The target was a bacterial protein of the NAD-dependent epimerase/dehydratase family.

Target sequence: MVFASSAQAVEGYPLDYQVRPDDAPRPKNLYGASKAFGEGIAAYFAHQEGLSALSVRLANFCALEAGRQISARAMSAFLSHRDAADLLDRCIRVTNVHHAVVHGISDNRYKRLSLEETSRLLGYHPQDDAFRLSGFV

Starting nanobody, numbered sequentially along the chain: QVKLEESGGGLVQAGRSLRLSCAASEHLSRFFVMGWFRQAPGKERESVAVISSILGLTSYADSVKGRFTISRDNAKKTLYLQMNSLKPEDTAVYYCAALYKDDSKGLSWGQGTQVTVSS

All structures and outcomes here were predicted by computer, and none was measured in an experiment.

## Step 1: D103→G

With D103→G in CDR3, the nanobody was predicted to bind much worse than the starting design, which remained the reference. The aspartate had hydrogen-bonded to target S71 and to the backbone of A72 and R73. Glycine has no side chain to accept such bonds, and the variant could not be placed reliably on the target, suggesting that D103 was an anchor.

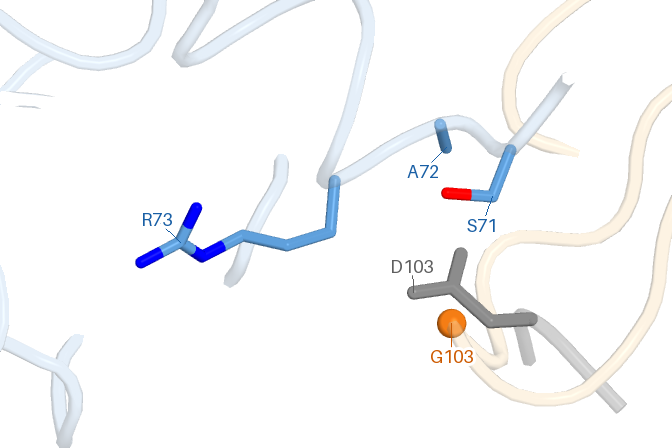
D103→G near target S71, A72 and R73, with the old side chain gray, the new one orange and target residues blue. Each close-up shows one of several predicted models, with close polar atoms joined by dashes; a bond that most other predictions lack is treated as absent in the text.

## Step 2: T58→V + D103→E

The pair T58→V + D103→E left predicted binding about the same and was not kept. In CDR2, valine only grazed target Y110, as threonine had. The longer glutamate gave up the aspartate's hydrogen bonds but formed a salt bridge with target R73, while binder S59 gained a hydrogen bond to Y110. These gains may have offset the loss.

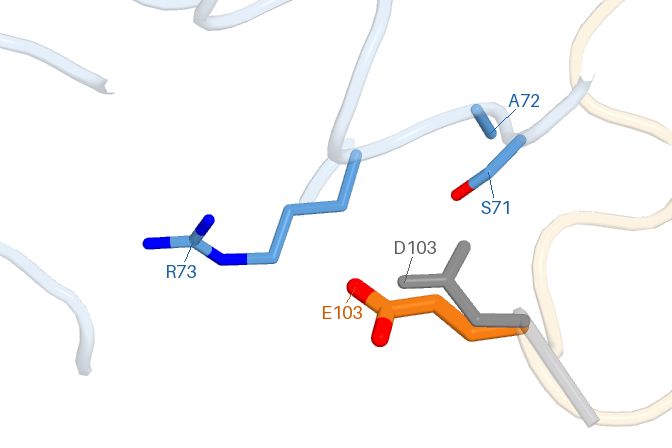
D103→E beside target S71, A72 and R73.

## Step 3: L57→Q + T58→Y + S59→G + L107→H

Combining L57→Q + T58→Y + S59→G in CDR2 with L107→H in CDR3 gave a much poorer predicted binder, with no dependable bound structure. L57 had rested against target Y110 and L107 against I70 and F136, whereas T58 and S59 were peripheral. Making both leucines polar plausibly weakened hydrophobic packing, but no single mutation could be blamed.

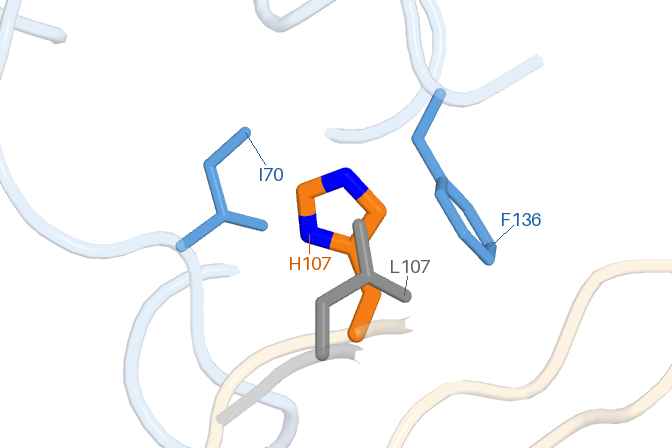
L107→H with target I70 and F136.

## Step 4: V33→L + S52→R

The variant V33→L + S52→R was expected to be a stronger binder and became the reference. In CDR1, leucine kept valine's contacts with target Y110 and F136 and also reached F131. In CDR2, arginine stayed against Y110 and added a salt bridge to target D16. Binder F32 lost contact with S76, and L57 with Y110. Fuller packing, charge pairing or both could explain the gain.

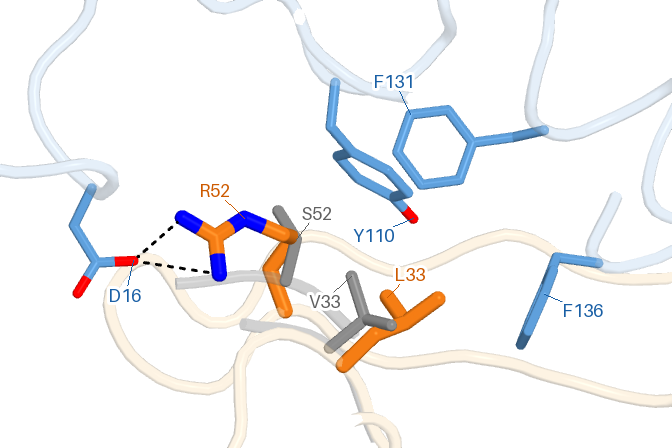
V33→L and S52→R among target D16, Y110, F131 and F136.

## Step 5: T58→Y

By the model, T58→Y made the nanobody less likely to bind, so threonine stayed. T58 had only brushed target R109 and Y110. The tyrosine's backbone hydrogen-bonded to R109, and binder V50, L57 and D103 gained packing contacts. These apparent gains did not explain the decline.

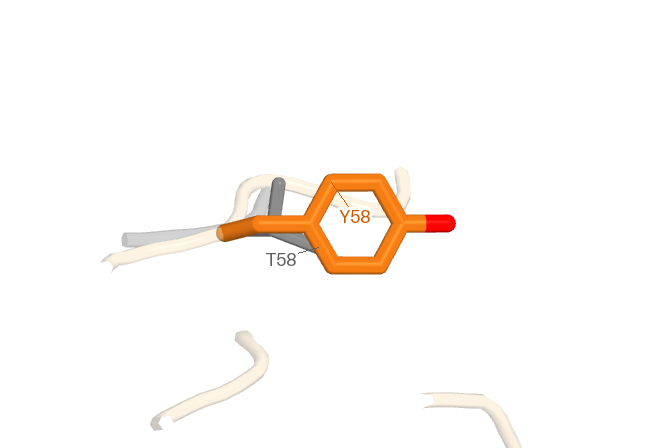
T58→Y, with no target residue close enough to be drawn.

## Step 6: L33→F + S59→I

The nanobody carrying L33→F + S59→I was predicted to bind far worse. Phenylalanine still met target F131 and F136 but no longer Y110, and isoleucine replaced a hydrogen bond to target R109 with packing. Binder F32 lost F131, S47 lost its packing against F136, and R52 traded its D16 salt bridge for other contacts with that residue. The rigid ring may have shifted its neighbors, though the missing hydrogen bond could also have mattered.

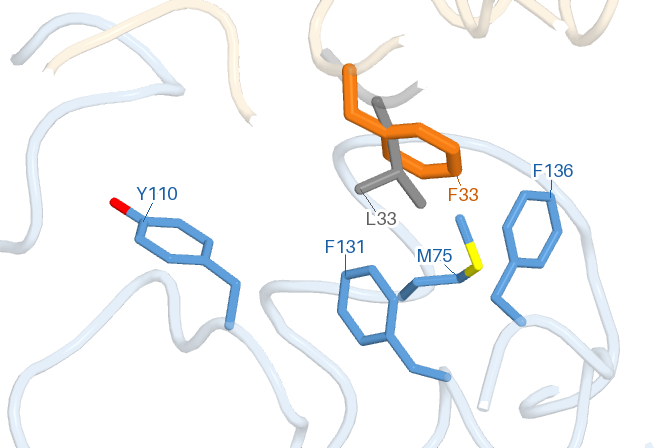
L33→F with target M75, Y110, F131 and F136.

## Step 7: R52→A + L55→G + L57→R + S59→N

The CDR2 mutations R52→A + L55→G + L57→R + S59→N produced a better predicted binder, which became the reference. A52 still touched target Y110 but lacked the salt bridge to D16, so that bridge was evidently dispensable in this combination. Position 55 made no consistent contact before or after. R57 lay against Y110 more substantially than leucine had, despite approaching the positive charge of target R109. N59 met target V137 in place of serine's hydrogen bond to R109. The credit belonged to the set as a whole.

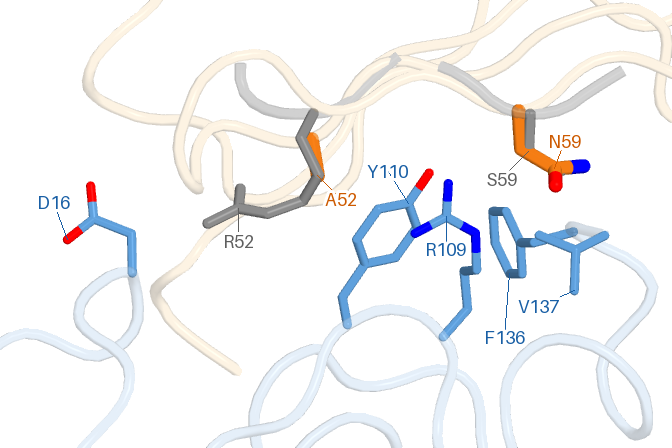
S59→N and R52→A with target D16, R109, Y110, F136 and V137.

## Step 8: T58→V + D103→F

Introducing T58→V + D103→F was expected to give a much weaker binder. V58 preserved the backbone hydrogen bond that T58 now made to target R109. F103 leaned against target R73, but its ring could not replace the hydrogen bonds to S71, A72 and R73. Since V58 had accompanied an unchanged result in step 2, the lost carboxylate was the likelier cause.

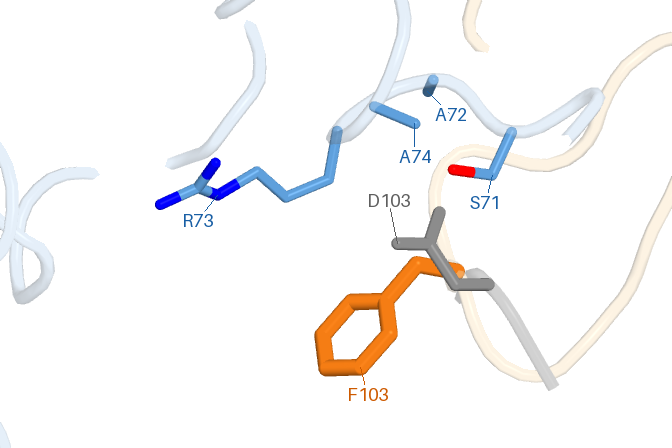
D103→F near target S71, A72, R73 and A74.

## Step 9: L33→S + D103→L

With L33→S + D103→L, the design was far less likely to bind, by the model, and no reliable complex emerged. Serine offered little hydrophobic surface to target Y110, F131 and F136, while leucine could not hydrogen-bond as D103 had. Either mismatch might have been enough.

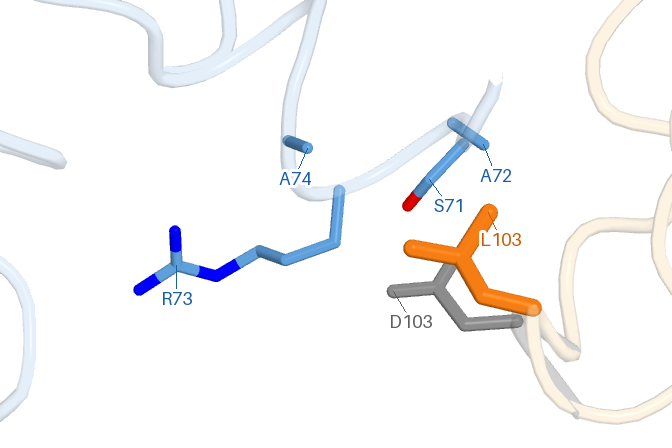
D103→L near target S71, A72, R73 and A74, with the variant laid onto the earlier design's pose.

## Step 10: V50→D

The CDR2 mutation V50→D made a poorer predicted binder. Valine had touched target Y110 and F136. Aspartate formed a salt bridge with target R109 and hydrogen bonds with Y110 but left F136. Framework residue S47 also lost its hydrogen bond and packing there, and T58 lost its bond to R109. The new polar contacts apparently did not repay these losses and the cost of stripping water from a charge.

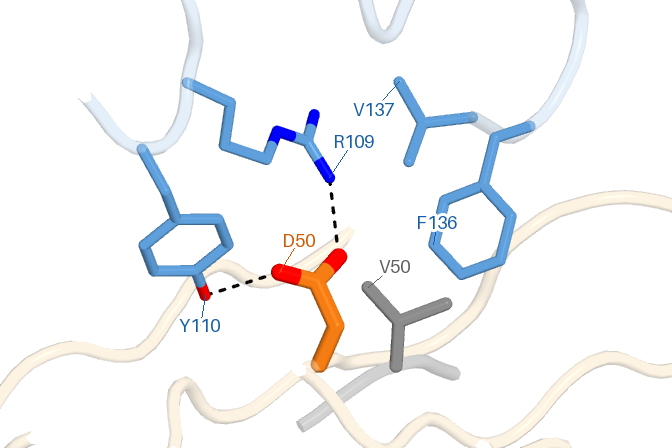
V50→D with target R109, Y110, F136 and V137.

## Step 11: R57→Y

After R57→Y, the nanobody was predicted to bind much worse, even though the mutation removed a positive charge near target R109. Tyrosine scarcely reached Y110, where arginine had made firm contact. Binder T58 lost its backbone bond to R109, although N59 gained a hydrogen bond to that residue. Arginine's long, flexible chain may have fitted this spot better than a ring.

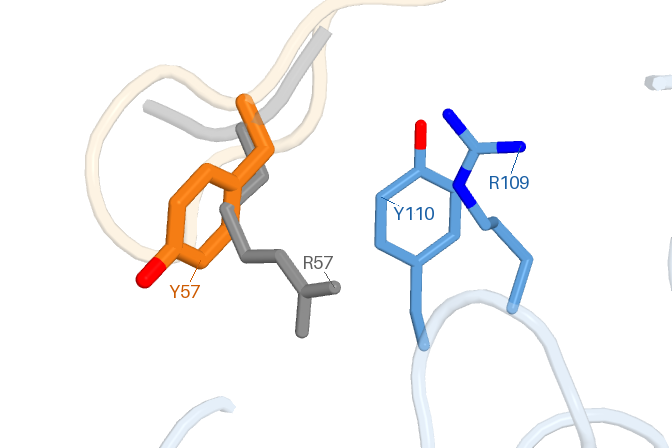
R57→Y beside target R109 and Y110.

## Step 12: F32→I + L33→Y + L99→T + D103→S

A much weaker binder was expected from F32→I + L33→Y + L99→T + D103→S, and the model found no trustworthy placement for it. F32 in CDR1 had spanned target L15, A72, S76, Y110 and F131, with L33 against the aromatic residues beside it. In CDR3, L99 had covered S71 and A72, where D103 hydrogen-bonded. With so much of the interface altered, the effects could not be separated.

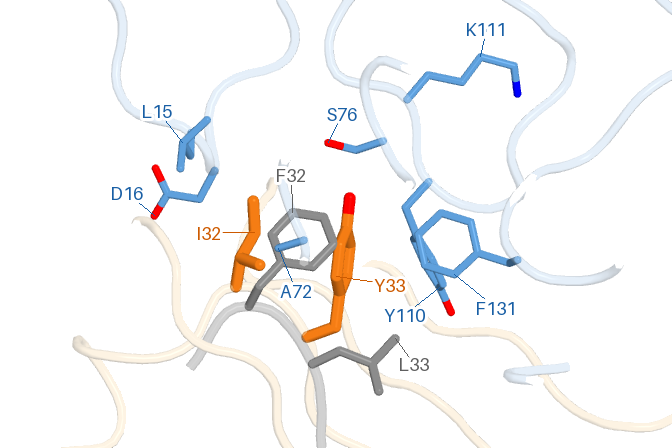
F32→I and L33→Y with target L15, D16, A72, S76, Y110, K111 and F131.

## Step 13: Y100→G + D103→G

The CDR3 pair Y100→G + D103→G was predicted to bind worse. Position 100 only skimmed target A72 in either form, and G103 held no lasting contact. Binder L107 left target I70, while G106 formed a backbone hydrogen bond with it. A more flexible loop may have compensated in part, but the milder decline than in step 1 also came from a different reference.

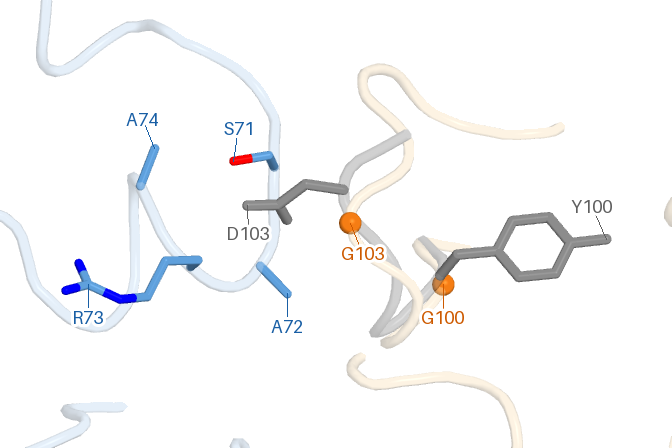
D103→G and Y100→G near target S71, A72, R73 and A74.

## Step 14: T58→I

Predicted binding was essentially unchanged by T58→I, and threonine was retained. Both residues hydrogen-bonded to target R109 through the backbone, which needs no particular side chain. Threonine, valine and isoleucine all branch near the backbone, and that shape may have suited this position better than tyrosine's ring.

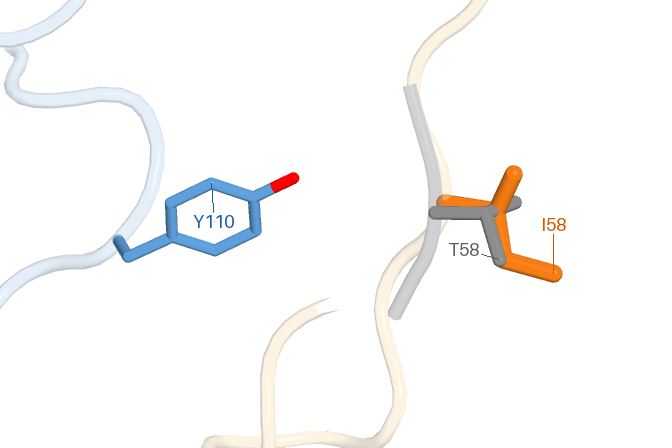
T58→I near target Y110.

## Step 15: F32→L + I54→M

The combination F32→L + I54→M was a far poorer predicted binder. Leucine touched target D16 and A72 but lost phenylalanine's contacts with L15, S76, Y110 and F131. In CDR2, methionine met D16 just as isoleucine had. Binder S47 also stopped packing against F136, and T58 lost its bond to R109. Loss of the broad aromatic ring was the more plausible cause, though it was not tested alone.

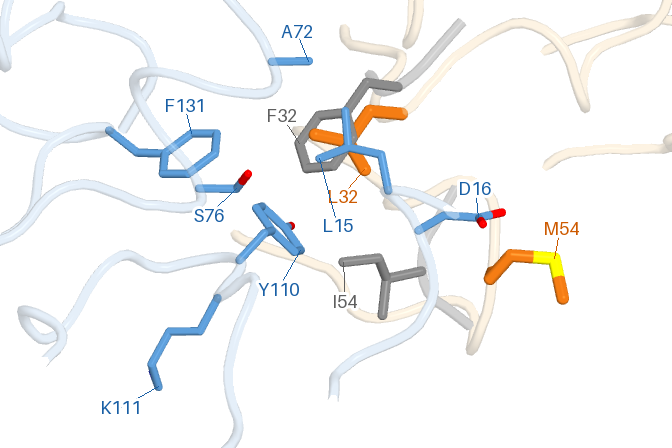
F32→L and I54→M with target L15, D16, A72, S76, Y110, K111 and F131.

## Step 16: K101→M

By the model, K101→M in CDR3 left the nanobody about as likely to bind, and lysine stayed. Methionine gave up the salt bridge to target D16 but lay against both D16 and L15, while binder I54 gained contacts with Q18 and Y110. Added packing seemed to make up for the lost charge pair.

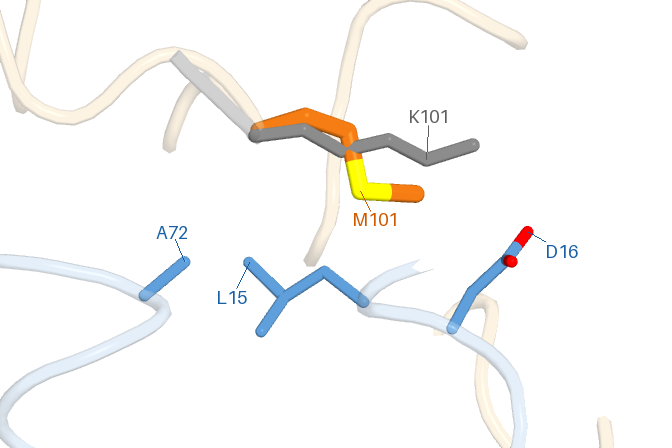
K101→M with target L15, D16 and A72.

## Step 17: I54→R

With I54→R, the design was expected to be a stronger binder, and it became the reference. Isoleucine had simply rested against target D16. Arginine kept that contact, added a salt bridge to it and reached Y17. Binder R57 and N59 also gained hydrogen bonds to R109, and K101 lost its packing against D16 but kept its salt bridge. A long, positive side chain appeared well matched to this acidic loop residue.

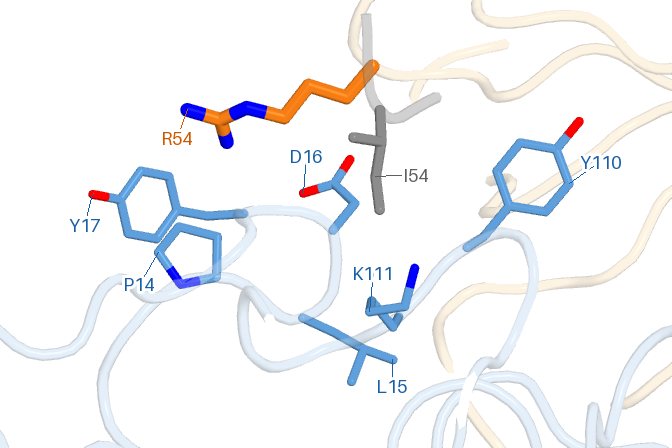
I54→R with target P14, L15, D16, Y17, Y110 and K111.

## Step 18: F32→Y + Y100→I

The variant F32→Y + Y100→I was predicted to bind worse and was set aside. Y32 touched the same target residues as phenylalanine, and position 100 remained marginal at A72. However, binder D103 lost its hydrogen bonds to S71 and A72 while gaining packing against R73. Either the added hydroxyl or the altered CDR3 may have nudged this anchor out of place.

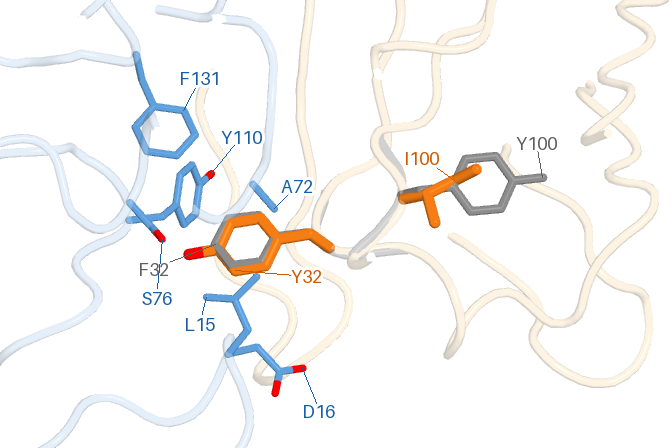
F32→Y and Y100→I with target L15, D16, A72, S76, Y110 and F131.

## The final design and the target's preferences

The best design was the reference from step 17, carrying V33→L + S52→A + I54→R + L55→G + L57→R + S59→N. It had a confidently modelled interface and was predicted to bind far better than the start.

Final sequence: QVKLEESGGGLVQAGRSLRLSCAASEHLSRFFLMGWFRQAPGKERESVAVIASRGGRTNYADSVKGRFTISRDNAKKTLYLQMNSLKPEDTAVYYCAALYKDDSKGLSWGQGTQVTVSS

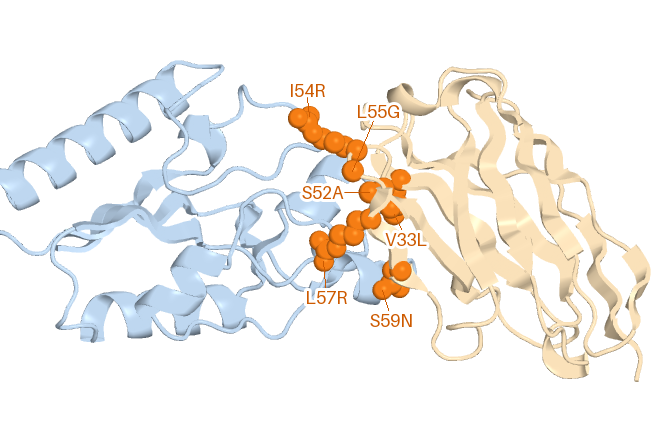
The final complex, with the target pale blue, the binder pale orange and side chains that differ from the start as orange spheres.

The predictions favored a hydrophobic center against target Y110, F131 and F136, with phenylalanine at binder position 32, leucine at 33 and valine at 50. F37, S47 and L107 completed the cover of F136, and L99 lay against S71 and A72, though none of these was tested alone.

Around that center, the model favored an acidic residue at binder position 103, with aspartate bonding to target S71 and the backbone of A72 and R73. It preferred arginine at 54, paired with target D16, and arginine at 57, along Y110. There was some latitude for isoleucine or valine at 58 and for methionine at 101.

The predictions argued against removing the acid at 103, placing a charge at 50, or putting tyrosine at 57 or 58. Replacing F32 or moving from L33 to an aromatic or small polar residue also fared poorly, though only ever in combination with other mutations. New contacts did not ensure a better prediction, particularly when they displaced the existing hold on F136.